A nanobody against a Brevibacillus LuxR family regulator

The target was a LuxR family transcriptional regulator from Brevibacillus. Its site was a largely helical surface of hydrophobic side chains mixed with polar and charged ones. Every structure and binding outcome here was computed, and none was measured.

Target sequence: MTENQLLDKLMNGVSEKYGLTPQESKVLAMLLQGYSIPQVAVHLEVSPYTAEKHSQTVLRKLNIMYKRELPFWLLKEMETVKGMVKL

Starting nanobody, numbered sequentially along the chain: QVQLQESGGGLVQPGGSLRLSCAASGFTFPSIYEYWVRQAPEKGLEWVSTILVSGGNTYYADSVKGRFTVSRDNAKNTLYLQMNSLKPEDAAQYYCAKLWFDSNLRLRIYRGQGTQVTVSS

Folding the sequences together gives this model.
């Protein structure tokens, strides 16, 4: 199994663990890439208000308070992938 | 088309220092994390250090804390590992790696070819 295949499995497992919908998983990826709320809205073809609500829902499901915590949260999730990449 | 070019490895005496560099080119999307891993002949891949690109936070394996420093030059898109107080157990092939989300929002990793660090008395 390649490292990228393991990453795919990790991200699928995150969605299941935290109960993210497919759209919420996309929002999570965009927020981790540093998309602004207007950029999320454009990509999803929704209003900025709707994009903000999706972002807040993602944060709530991950049990974190602020968007700036997302990179630290992902780093902790990646620590469970021992022997390949310890992020 | 992505490339990671590690350099700066070599032979050093115990207690010596080396600075590794990792120059990146061809990446379309910014990294979320950049990191160093190493592999010695009798061991698998061992994580060494990670830098969070957006905030600059750094993390280290216990075996290298206080001796190694990871850093980044954003203008040159180059990752560094300053290795001080080197020990024989630090001898390994050192690889840098980048982790990012691609245009399909899938998490991707790429690891370079590595540079050899040898520590001998």

At the start, the binder's CDR1 and CDR2 loops covered target Pro71, Phe72, Leu74 and Leu75. CDR3 reached two further target patches, one around Ala29, Leu32 and Gln33, the other around Asn4, Leu7 and the acidic Glu3 and Asp8. Each design was built on the incumbent, the best so far, and compared with it.

Design 1. For predicted binding, F101L was strongly detrimental. In CDR3, Phe101 had rested on target Ala29, Leu32 and Gln33. Leucine lost Leu32 and met target Met30 and Tyr35 as the binder shifted, suggesting that the smaller, branched side chain could not hold the ring's place.

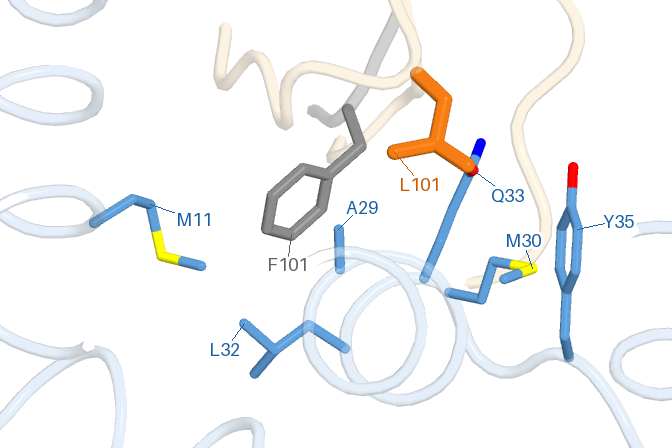
F101L beside target Ala29, Met30, Leu32, Gln33 and Tyr35, with the old side chain gray, the new one orange and target residues blue. Here and below, any dashes link polar atoms that lie close in one sampled model; the description keeps to bonds found in a majority of the models.

Design 2. The short version for Y35Q/S54N: likely better binding, as modelled. Neither original residue had touched the target consistently. Gln35 in CDR1 now grazed target Leu75 and Met78, and Asn54 in CDR2 grazed target Gly34. Such faint contacts did not explain the gain. Both mutations were carried forward.

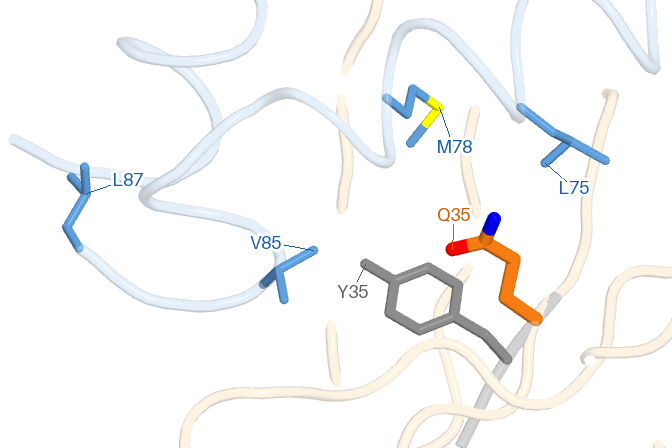
Y35Q with target Leu75, Met78, Val85 and Leu87.

Design 3. Predicted binding after F101Y/I109V was sharply reduced. With its added hydroxyl, binder Tyr101 kept only target Gln33. Val109, also in CDR3, lost isoleucine's contact with target Glu3 and backbone hydrogen bond to target Asn4, reaching Leu74 and Met78 instead. The binder shifted, and CDR2 lost contacts with target Pro71 and Phe72. Either mutation could have been responsible.

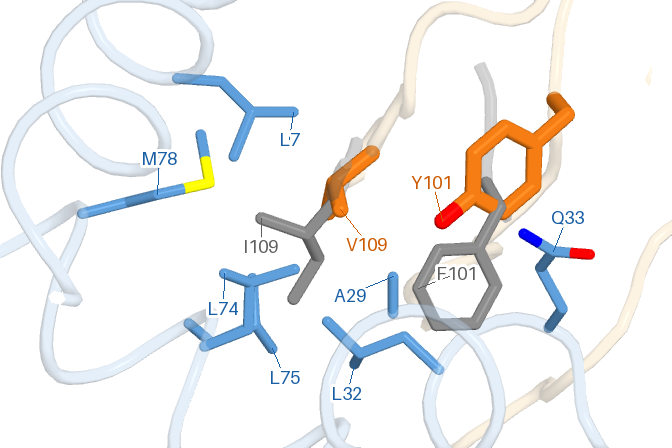
F101Y/I109V, poses overlaid, with target Leu7, Gln33, Leu74 and Met78.

Design 4. Modelled binding under F101Y/L107R/R108Y was severely impaired, and no reliable pose emerged. Binder Leu107 had lain against target Leu7 and Met11, an unpromising setting for a charge, while binder Arg108 had paired with target Asp8. The effects of the three CDR3 mutations could not be separated.

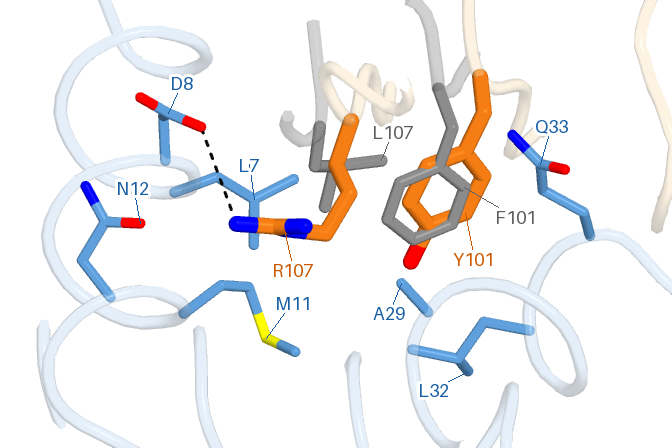
F101Y and L107R with target Leu7, Met11, Ala29, Leu32 and Gln33.

Design 5. L52W/R108Y was highly detrimental to predicted binding. The binder could not be placed with confidence, leaving its new contacts unknown. Tryptophan added bulk where CDR2's Leu52 had met target Pro71, and tyrosine again removed the charge facing target Asp8, making R108Y a shared suspect.

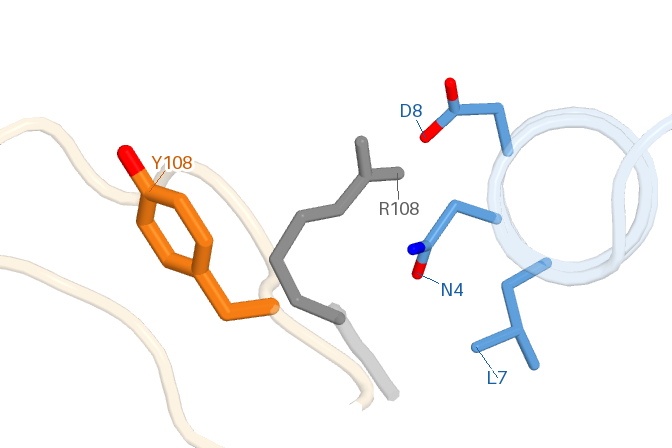
R108Y, laid onto the incumbent's pose, with target Asn4, Leu7 and Asp8.

Design 6. The prediction for Y59N/R106G: likely much worse binding. Tyr59 in CDR2 had covered target Phe72 and Leu75, whereas Arg106 in CDR3 had only brushed target Asp8. Neither replacement held a contact, and the binder shifted. Losing the aromatic cover seemed the likelier cause, though it was not isolated.

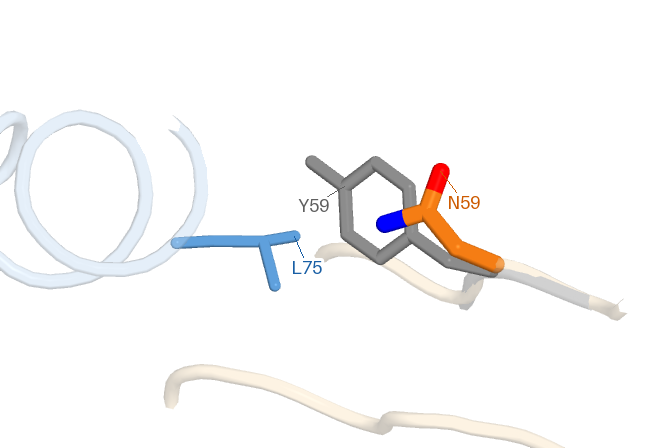
Y59N, poses overlaid, with target Leu75.

Design 7. Computed binding after Q35W/F101W/L105Y was greatly reduced. Binder Trp35 leaned on target Leu75, and Trp101 kept phenylalanine's partners. In CDR3, Tyr105 retained target Lys26, added Met30 and hydrogen-bonded to His43. These contacts did not explain the loss, although a shifted pose hinted that three larger side chains were hard to accommodate.

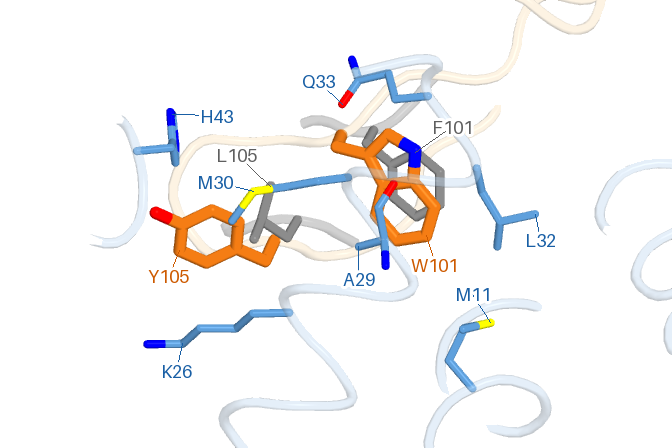
F101W and L105Y with target Lys26, Ala29, Met30, Gln33 and His43.

Design 8. Predicted binding under R108Y alone was severely impaired, with no dependable pose. Binder Arg108 had lain against target Asn4, hydrogen-bonded to its backbone and formed a salt bridge with target Asp8, which neutral tyrosine could not reproduce. This mutation could have sufficed to sink designs 4 and 5, leaving their other mutations unjudged.

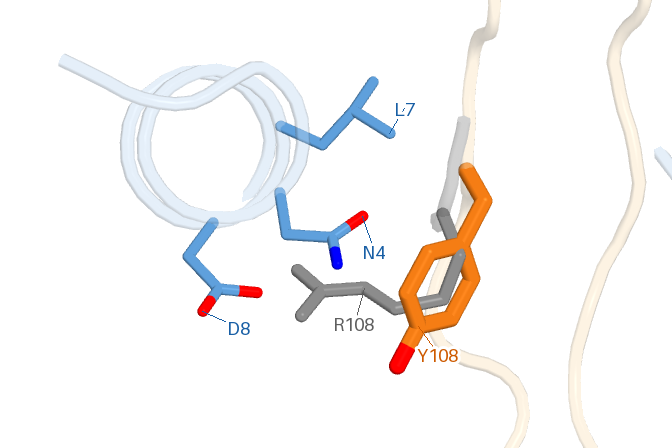
R108Y with target Asn4, Leu7 and Asp8.

Design 9. For modelled binding, Y59R/I109H was detrimental. Binder Arg59 kept target Leu75 but lost Phe72, and its new salt bridge to target Glu79 came with a like charge nearby, target Lys86. Binder His109 hydrogen-bonded to target Glu3 and kept the backbone bond to Asn4, but exchanged Leu7 for Met84. Lost packing and repulsion may have outweighed the polar gains.

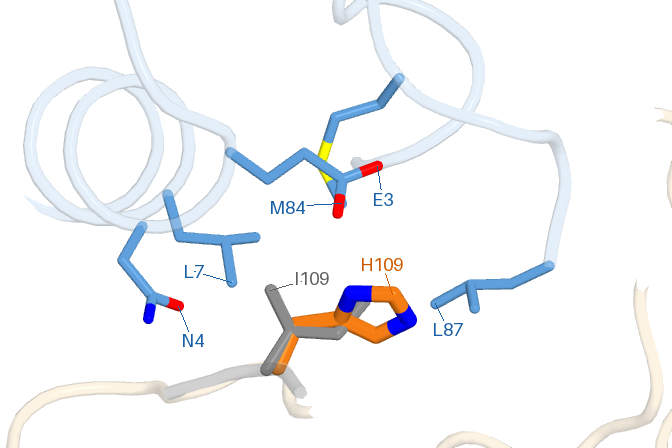
I109H with target Glu3, Asn4, Leu7 and Met84.

Design 10. The short version for L99F/F101N/I109L: much worse predicted binding. The binder adopted a different pose. Its CDR3 residue 99 moved from target Met78 to Pro71, Leu74 and Leu75, and its Leu109 side chain left target Glu3 and Leu7 for Leu75 and Met78. Binder Asn101 held only target Gln33, plausibly being too small and polar for the rest of that patch.

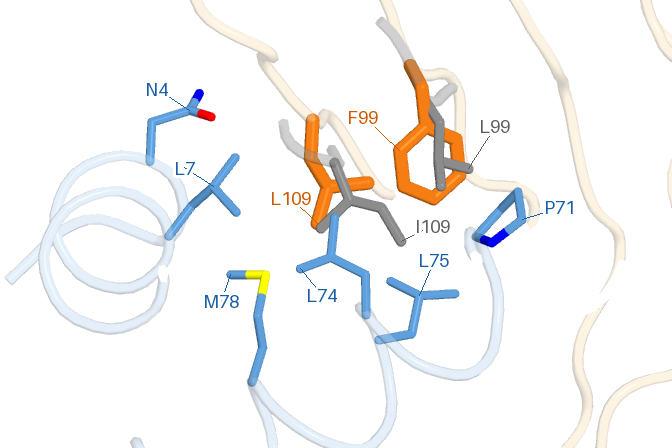
L99F and I109L, poses overlaid, with target Leu7, Pro71, Leu75 and Met78.

Design 11. Expected binding after Y59M/L99D/L105V fell steeply, and no trustworthy pose remained. The original residues had touched target Phe72 and Leu75, Met78, and Lys26, respectively. Putting aspartate beside hydrophobic Met78 may have been costly, but so may removing the ring at binder position 59 or shortening 105.

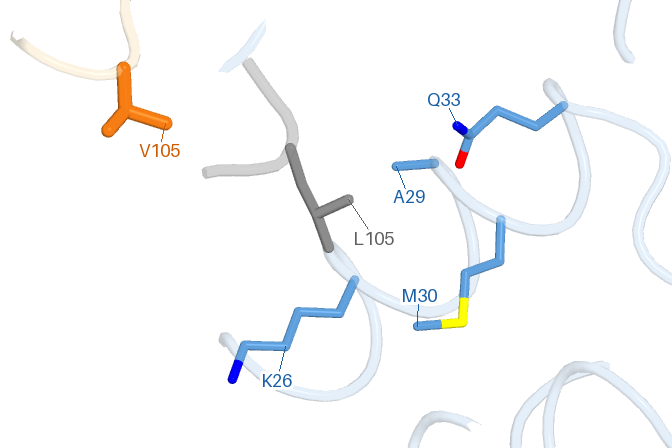
L105V, laid onto the incumbent's pose, with target Lys26, Ala29, Met30 and Gln33.

Design 12. Predicted binding under F29H was improved. Phe29 in CDR1 had made no lasting contact, while the more polar histidine just reached target Gln33. Framework Trp47 also gained a contact with target Leu87, so the benefit may have been indirect. F29H joined the incumbent.

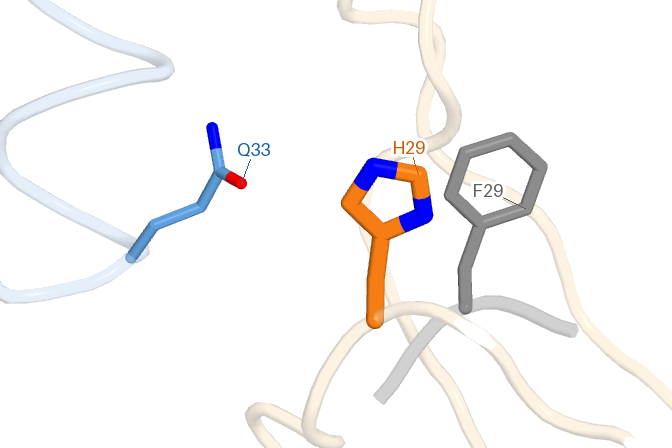
F29H with target Gln33.

Design 13. For computed binding, F101M/I109V was detrimental. Binder Phe101 had touched target Met11, Ala29, Leu32 and Gln33, but flexible methionine kept only Gln33. Binder Val109 left target Glu3, Asn4 and Leu7 for Leu75 and Met78. The pose was different, consistent with two CDR3 anchors loosening together.

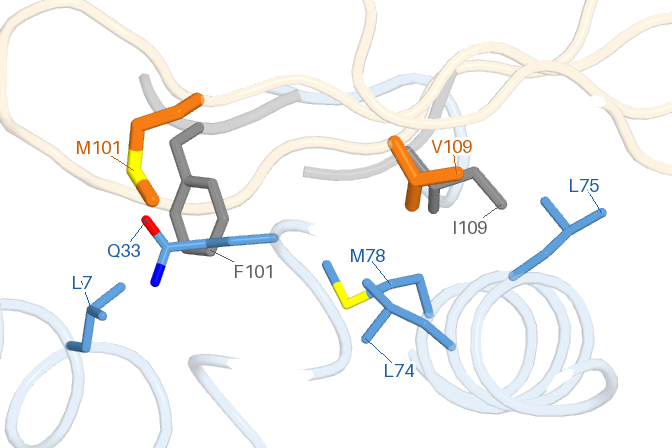
F101M/I109V, poses overlaid, with target Leu7, Gln33, Leu75 and Met78.

Design 14. The prediction for Y33M/L52D/I109S: likely better binding. Met33 in CDR1 gave up tyrosine's hydrogen bond to the backbone of target Pro71 but still fitted against Pro71, Leu74 and Leu75. Binder Asp52 kept target Pro71 while losing Phe72 and Leu75. Binder Ser109 traded hydrophobic packing for a hydrogen bond to target Glu3, a natural partner for a hydroxyl, and preserved the backbone bond to Asn4. Elsewhere, binder Ile32 and Asn54 engaged target Gln33, and binder Thr50 met target Leu75. All three mutations were carried forward, though none could be credited alone.

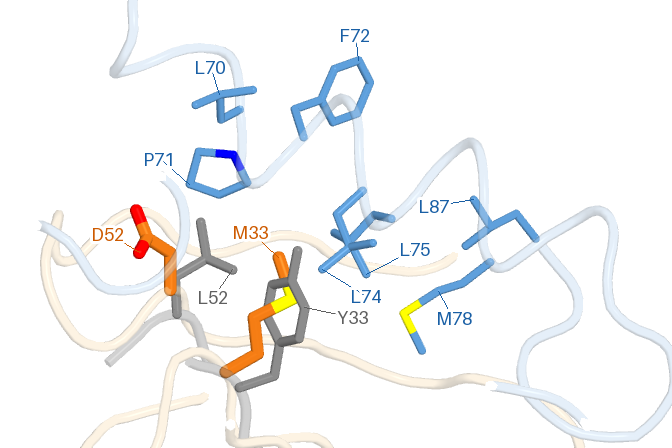
Y33M and L52D with target Pro71, Phe72, Leu74 and Leu75.

Design 15. Modelled binding after R106N was about unchanged. Binder Arg106 had only skimmed target Asp8, so there was probably little to lose when asparagine made no contact. Binder Arg108 also lost its hydrogen bond to target Asn4 without evident cost. The incumbent stayed.

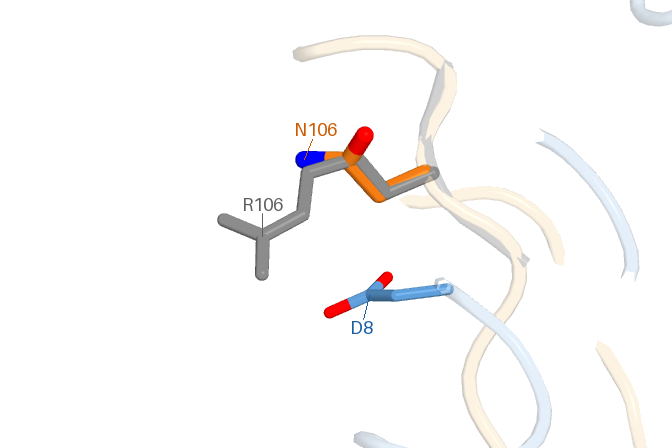
R106N with target Asp8.

Design 16. Predicted binding under F101N/L105Y/S109T was badly impaired. Binder Asn101 formed hydrogen bonds with target Ala29 and Gln33 but lost Leu32. Binder Tyr105 added target Met30, while Thr109 touched target Glu3 and Leu7 without serine's bond to Glu3. The binder shifted, and its Asn54 lost the bond to target Gln33. The new contacts apparently did not repay these losses.

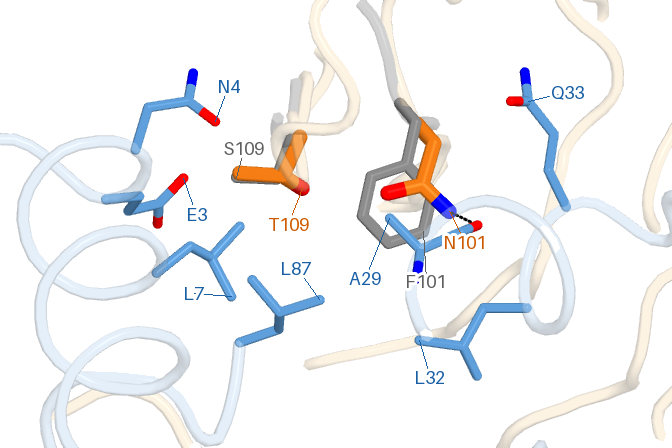
F101N and S109T with target Glu3, Asn4, Ala29, Leu32 and Gln33.

The best overall was design 14, which carried F29H/Y33M/Y35Q/L52D/S54N/I109S. It was predicted to bind far better than the start, with a confidently modelled interface.

Final sequence: QVQLQESGGGLVQPGGSLRLSCAASGFTHPSIMEQWVRQAPEKGLEWVSTIDVNGGNTYYADSVKGRFTVSRDNAKNTLYLQMNSLKPEDAAQYYCAKLWFDSNLRLRSYRGQGTQVTVSS

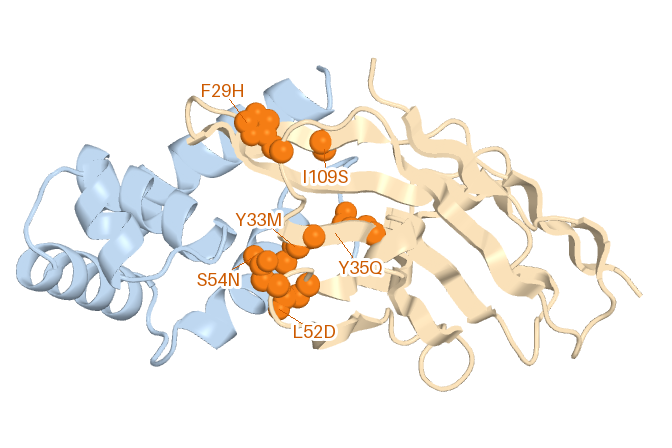
The final complex, with the target pale blue, the binder pale orange and side chains that differ from the start as orange spheres.

The predictions favored two CDR3 anchors, each supported by a single mutation: Phe101 against target Ala29, Leu32 and Gln33, and positively charged Arg108 facing target Asp8. Around them, the best design had hydrophobic side chains on hydrophobic target surface: binder Met33 and Tyr59 over the target stretch from Pro71 to Leu75, binder Leu99 on target Met78, and binder Leu107 on target Leu7, Met11 and Leu74. Binder Ser109 bonded to target Glu3 and Asn4, and framework Arg111 paired with that same glutamate. Polar residues at binder positions 29, 35, 52 and 54 accompanied gains, though only His29 was tested alone, and position 106 tolerated asparagine. The predictions argued against replacing either anchor and, less directly because the mutations came in groups, against removing the ring at 59, putting charge at 99 or 107, or enlarging several interface residues at once.